A tyrosine on a loop, just past a short strand and near a helix rich in arginines, marks this site on a bacterial amino acid permease.

Target sequence: MFRRIHRHYFEVAQQLSTEGLDQLRPIHHEVIVPISGIHRGVIAALEYAKSIAPHHVTAVYVNLDDEATQKLREKWQQWGSGVNLVVVASPYRSLLRPLLNYVDRVKRSSRGEVVTIVLPEFVPAKWWQNLLHNHNSLFLKGALLFKKGIVVTNVPYHLEH

Starting minibinder, 94 residues: GLSVTSPEDGLTAEAEETDGYVTIFADVDGNQSVVSASVEQLETEQAIKDFIRYIVKILNVKESKKERIFNLLLMLIKEFLKIVAAEAAAESHN

Co-folded model of the target and the binder:
Amino acid sequence: MFRRIHRHYFEVAQQLSTEGLDQLRPIHHEVIVPISGIHRGVIAALEYAKSIAPHHVTAVYVNLDDEATQKLREKWQQWGSGVNLVVVASPYRSLLRPLLNYVDRVKRSSRGEVVTIVLPEFVPAKWWQNLLHNHNSLFLKGALLFKKGIVVTNVPYHLEH
Amino acid sequence: GLSVTSPEDGLTAEAEETDGYVTIFADVDGNQSVVSASVEQLETEQAIKDFIRYIVKILNVKESKKERIFNLLLMLIKEFLKIVAAEAAAESHN
């Protein structure tokens, strides 16, 4: 028993070793920004995303309202230049599946790059809760897909008092 | 997955299947969408047509080409569902 535990510790230590590394390396990102609309928090998240990955930013709109989606596409034609817009939808309210399939498609096409999900602080809790609550098996599958080569970060916007 | 392209209509679309769900990646005139439904939800021709009408709506397709885009997506999805059914039948024997 002690020898198997000791060997496991040694193997973990070898994986964590910095031996053979002499400097930090740059990370190249494909950035996905989930959005529920256009507001100052989303703009801040998009500006951050463009600062770390110029030309590699996609806004992903999770469709909860078909009329709002059409208005968003029209507005995006005016000011969204330089950021791709992808609408993720399901007529059966299964929104996690199309989102995860899109992320997986981006990961497959970005071989060797980090896929970074930038979450605006004001992403409505309702759509996030729907993604988490509607499909327990899909949520577990989604978590497995997010384990390798995916970073999730939150970009708070500044409030003034 | 199975794809269709119509440069005249500005359409690119691809179908993929994962875990019993069909996902349509589509772009019409720069309007990109990703829409999913389970294979079980697409068992009838009417359900398939309703799904495609939803996709056309989400893509914000111009009225002048809605019928052409609809028919191209219908062909894509119907052919893709045949492939999915054939692969499921083959896997159940192995």

The binder's fourth strand pairs with the target's strand at Val87 and Ala89, while its first two helices lie against the target's Tyr92 loop. Every structure and effect on binding here is a computed estimate, not a measurement. Replacements are always in the binder, and each design is compared with the parent, the best design so far.

Q: Val35, in the fourth strand, packs against target Ala89. How is the Val35Phe design predicted to fare against the parent?

A: It fares better and becomes the parent. Phe35 still rests on Ala89, and its larger ring probably fills the space beside that small side chain more fully. Nearby contacts shift too, with binder Ser33 taking over from Gln32 in hydrogen bonding to target Arg73.

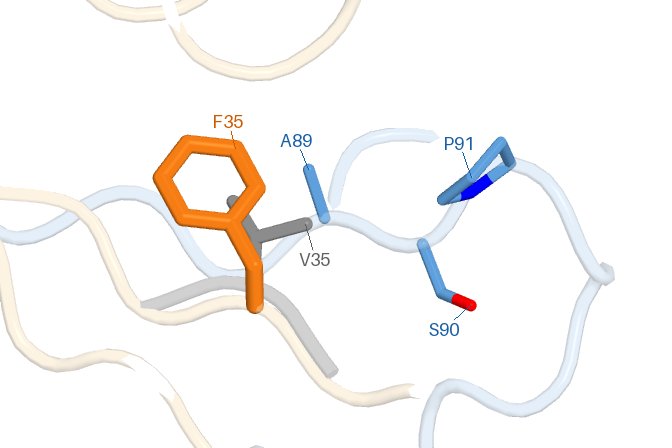
Val35Phe beside Ala89, Ser90 and Pro91, with the old side chain gray, the new one orange and target residues blue. These views use one predicted model apiece and draw its polar contacts as dashes; the description keeps to bonds found in a majority of the models.

Q: Thr18, in the second strand, only grazes target Arg97. Ser36, in the fourth, touches target Pro98 and makes a backbone hydrogen bond to Ser90. Are Thr18Asp and Ser36Ala together likely to reinforce the interaction?

A: Yes, it is likely reinforced, and both are carried forward. Ala36 keeps the Pro98 contact without the Ser90 bond, and Asp18 remains at the fringe. A methyl group may suit the nonpolar proline, or the acid may complement Arg97, but neither replacement can be credited alone.

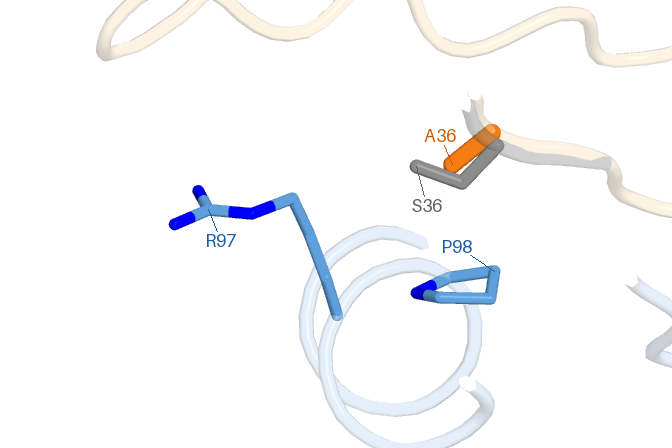
Ser36Ala beside target Arg97 and Pro98.

Q: Ala36 now sits against target Pro98. True or false: Ala36Phe would favor binding.

A: False; it is predicted to disfavor binding strongly. Phe36 reaches target Ser94 and Arg97 as well as Pro98, and makes backbone bonds to Ala89 and Ser90. However, binder Val34 loses target Pro98, Phe25 loses Asn101, and Phe51 loses Tyr92. The ring appears to wedge the surfaces apart.

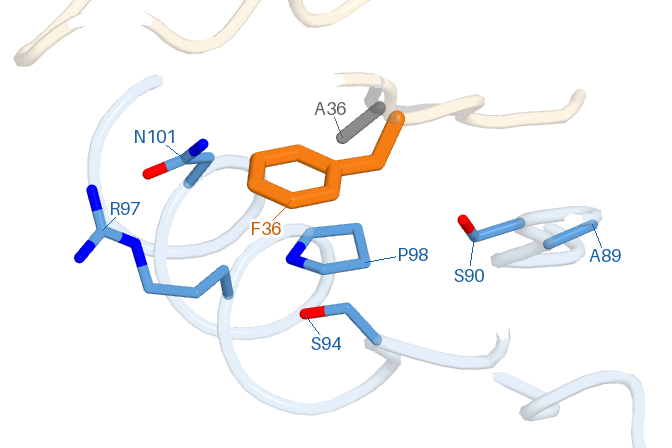
Ala36Phe among target Ala89, Ser90, Ser94, Arg97, Pro98 and Asn101.

Q: Asn60, in a binder loop, touches and hydrogen bonds to target Gln70. Is Asn60Gly better, worse or the same for predicted binding?

A: About the same, so the parent stays. Glycine gives up the bond and hardly reaches Gln70. Such a polar contact may be worth little because water can satisfy both partners.

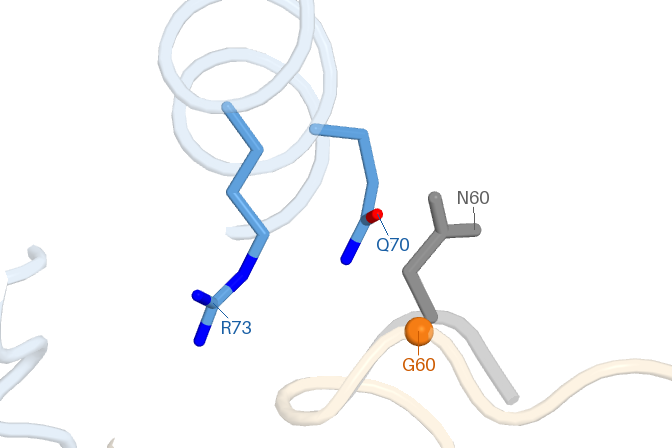
Asn60Gly near target Gln70 and Arg73.

Q: Gln32, in the fourth strand, touches target Val86 and pairs backbones with Val87. Phe51, in the second helix, lies against target Pro91 and Tyr92. What affinity change is expected from Gln32Phe with Phe51Met?

A: A large decrease. The model cannot place this binder with confidence. Losing the aromatic ring at the target loop or adding bulk at the strand pairing could each be responsible.

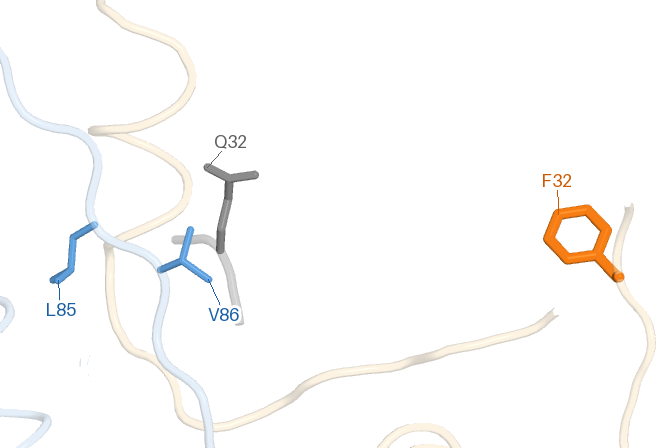
Gln32Phe near target Leu85 and Val86, with the variant laid onto the parent's pose.

Q: Asn31, in the fourth strand, leans on target Arg73. How does Asn31Thr fare in the prediction?

A: About equally, and it is not kept. Thr31 touches Arg73 too, suggesting that this contact does not depend on asparagine's particular shape.

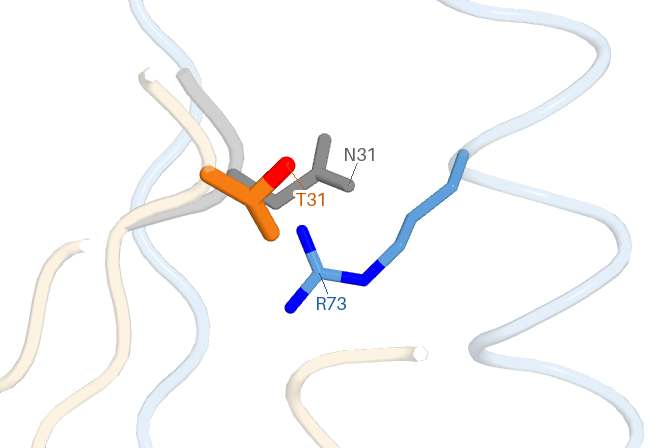
Asn31Thr beside target Arg73.

Q: Phe25, in the third strand, covers Asn101, Tyr102 and Arg105 on the target helix. Ala37, in the fourth, touches target Tyr92. Are Phe25Met and Ala37Ser likely to reinforce the interaction?

A: No, it is likely to be badly undermined. Met25 retains only Arg105. Ser37 still meets Tyr92, but binder Phe51 loses that tyrosine. A flexible chain probably covers the helix less well than a flat ring, though the serine may share the blame.

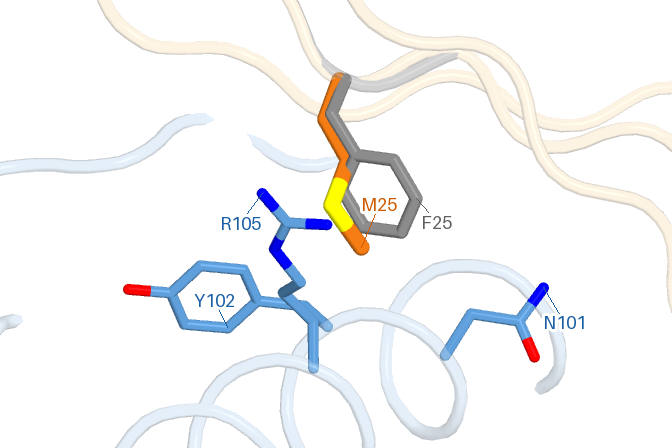
Phe25Met against target Asn101, Tyr102 and Arg105.

Q: Glu16, in the second strand, forms salt bridges with target Arg105 and Arg108. True or false: Glu16Leu would favor binding.

A: False; it is predicted to disfavor binding. Leucine loses both bridges and only brushes Arg108, and binder Tyr54 drops its hydrogen bond to target Asp66. The likeliest cost is removing a negative charge from a positive patch.

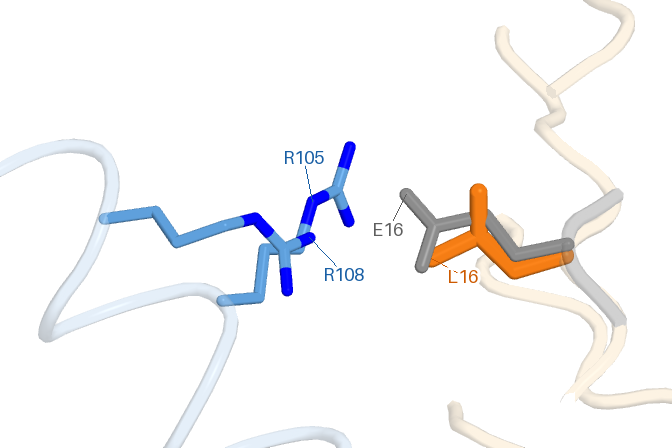
Glu16Leu near target Arg105 and Arg108.

Q: Phe35 rests on target Ala89 in the middle of the strand pairing. Is Phe35Glu better, worse or the same for modelled binding?

A: Far worse, with no reliable placement on the target. Glutamate would probably have to shed water without finding a charged partner. With valine workable and phenylalanine better, the position seems to call for a hydrophobic side chain.

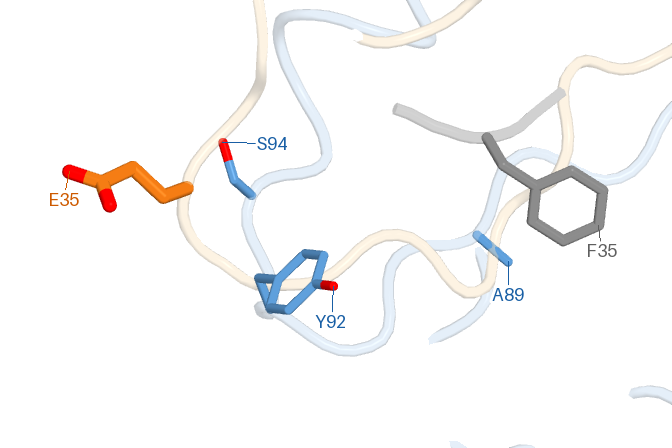
Phe35Glu near target Ala89, Tyr92 and Ser94, with the variant laid onto the parent's pose.

Q: Phe25 spans target Asn101, Tyr102 and Arg105, while Gln41, in the first helix, touches target Tyr92. What affinity change is expected from Phe25Leu with Gln41Leu?

A: A large decrease. Leu41 stays on Tyr92, but Leu25, like methionine before it, holds only Arg105. The repeated loss suggests that the aromatic ring matters, although neither design changes position 25 alone.

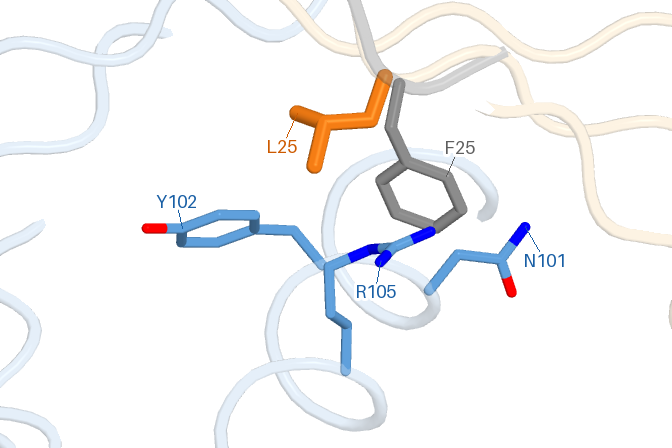
Phe25Leu against target Asn101, Tyr102 and Arg105.

Q: Asp18 lies at the edge of contact with target Arg97, and Gln32 meets target Val86 and the Val87 backbone. How is a design with Asp18Thr and Gln32Pro predicted to fare?

A: It fares worse. Thr18 is just as peripheral and Pro32 keeps both contacts, though binder Asn31 slips off target Arg73. Proline may strain the strand, or the lost charge may weaken attraction to Arg97. The contacts do not settle which.

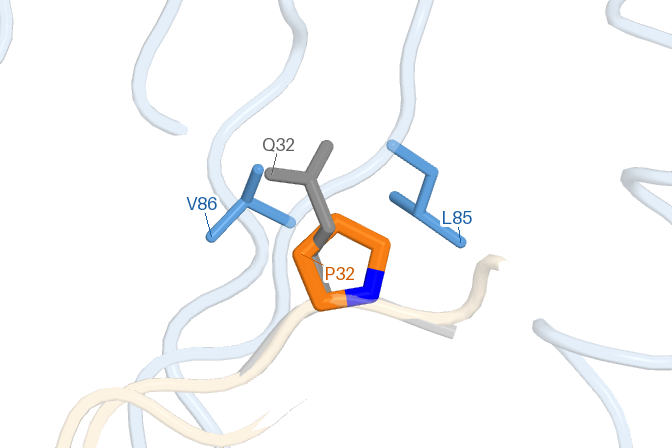
Gln32Pro beside target Leu85 and Val86.

Q: Gln41 touches target Tyr92, and Asn60 hydrogen bonds to target Gln70. Are Gln41Glu and Asn60Gly likely to reinforce the interaction?

A: No, it is likely left as is, and the parent stands. Glu41 keeps the Tyr92 contact, while Gly60 again loses its bond. Since Asn60Gly alone makes little difference, glutamate appears to be an acceptable substitute for the similarly shaped glutamine.

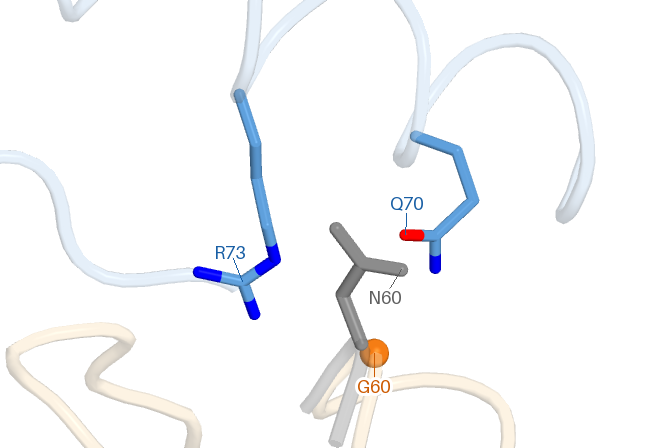
Asn60Gly near target Gln70 and Arg73.

Q: Gln41 flanks the ring of target Tyr92. True or false: Gln41Trp would favor binding.

A: False; it is expected to disfavor binding. Trp41 touches Tyr92, but binder Phe51 no longer does, and binder Tyr54 loses its bond to target Asp66. The bulky indole probably disturbs how the neighboring second helix sits.

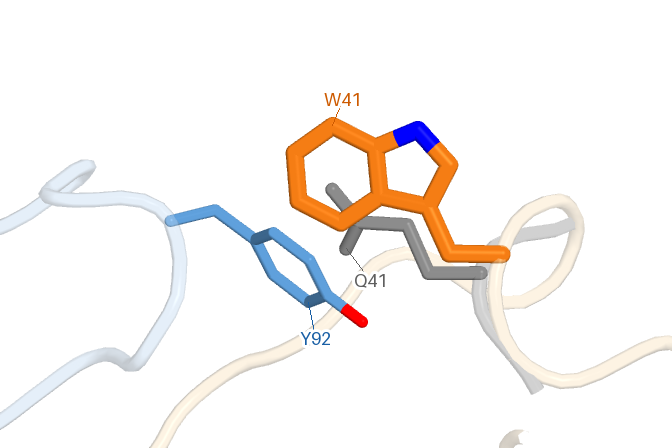
Gln41Trp beside target Tyr92.

Q: Ala37 packs against target Tyr92, which Leu42, in the first helix, only skims. Is a design with Ala37Thr and Leu42Lys better, worse or the same for predicted binding?

A: Far worse, and the model finds no convincing complex. Branched threonine may crowd the tyrosine, or lysine may upset the binder's own hydrophobic packing. Their effects cannot be separated.

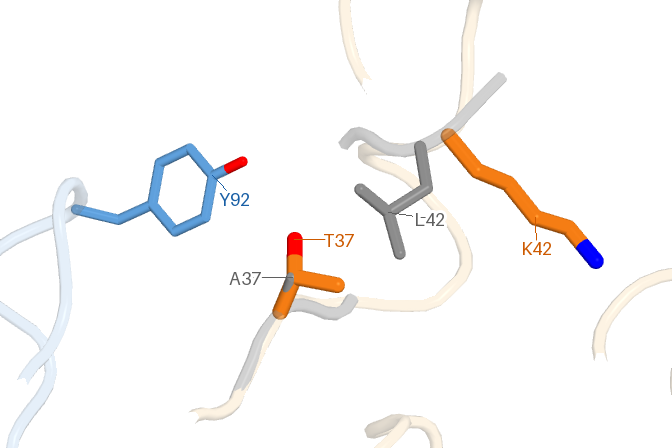
Ala37Thr and Leu42Lys near target Tyr92, with the variant laid onto the parent's pose.

Q: Asn31 lies against target Arg73. What affinity change is expected from Asn31Gln?

A: None to speak of, so asparagine stays. The longer Gln31 keeps the contact and adds a hydrogen bond to Arg73. As at position 60, a polar bond at the rim seems to count for little.

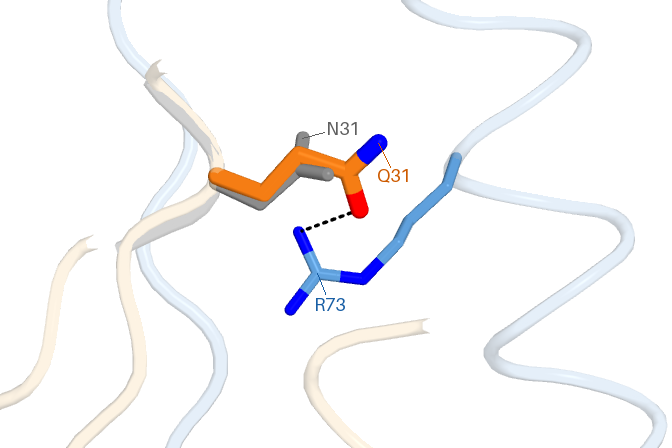
Asn31Gln beside target Arg73.

Q: Val34, in the fourth strand, pairs backbones with target Val87 and Ala89 and packs against Pro98 and Tyr102. How does Val34Trp fare in the prediction?

A: It fares far worse, and its position on the target becomes uncertain. Valine suits a strand and tucks against the target helix, where tryptophan is probably too large to let the backbones meet.

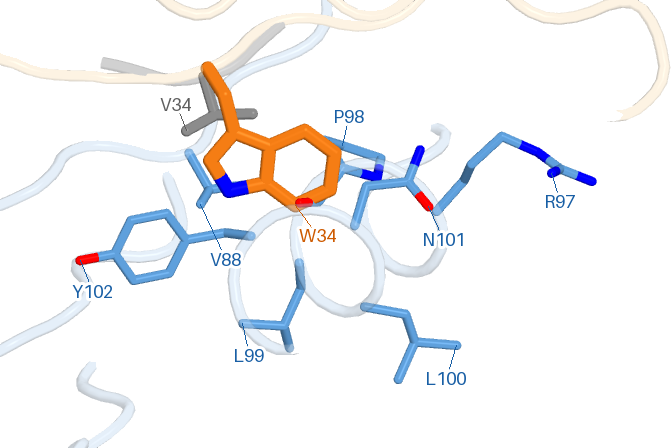
Val34Trp near target Val88, Pro98 and Tyr102, with the variant laid onto the parent's pose.

The best design overall carries Thr18Asp, Val35Phe and Ser36Ala. It is predicted to bind far better than the starting design, with a confidently modelled interface.

Final sequence: GLSVTSPEDGLTAEAEEDDGYVTIFADVDGNQSVFAASVEQLETEQAIKDFIRYIVKILNVKESKKERIFNLLLMLIKEFLKIVAAEAAAESHN

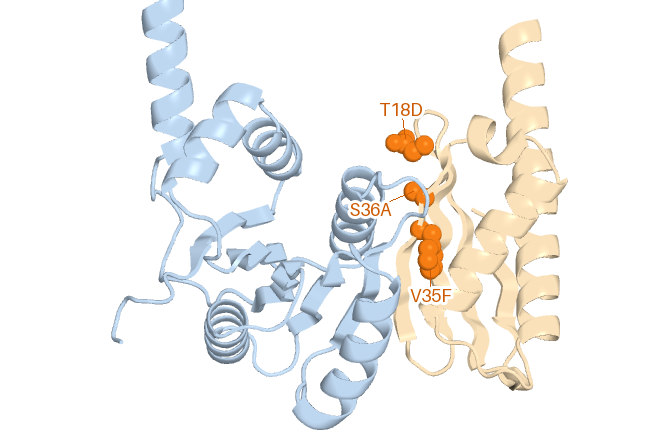
The final complex, with the target pale blue, the binder pale orange and side chains that differ from the start as orange spheres.

The predictions favor a binder strand that pairs with target Val87 and Ala89 and carries carefully sized nonpolar side chains: compact Val34 and small Ala36 toward target Pro98, and the larger Phe35 over Ala89. Along the target helix they favor an acid at binder position 16 for Arg105 and Arg108 and, less certainly, an aromatic ring at 25. Binder Glu14 and Asp19 also form salt bridges there, but are untested.

Around target Tyr92, the favored arrangement keeps binder Ala37 and Phe51, both changed only in paired replacements, with glutamine or glutamate at 41. Binder positions 31 and 60 appear tolerant. The predictions disfavor large rings at 34, 36 and 41, glutamate at 35, and a hydrophobic replacement for the acid at 16.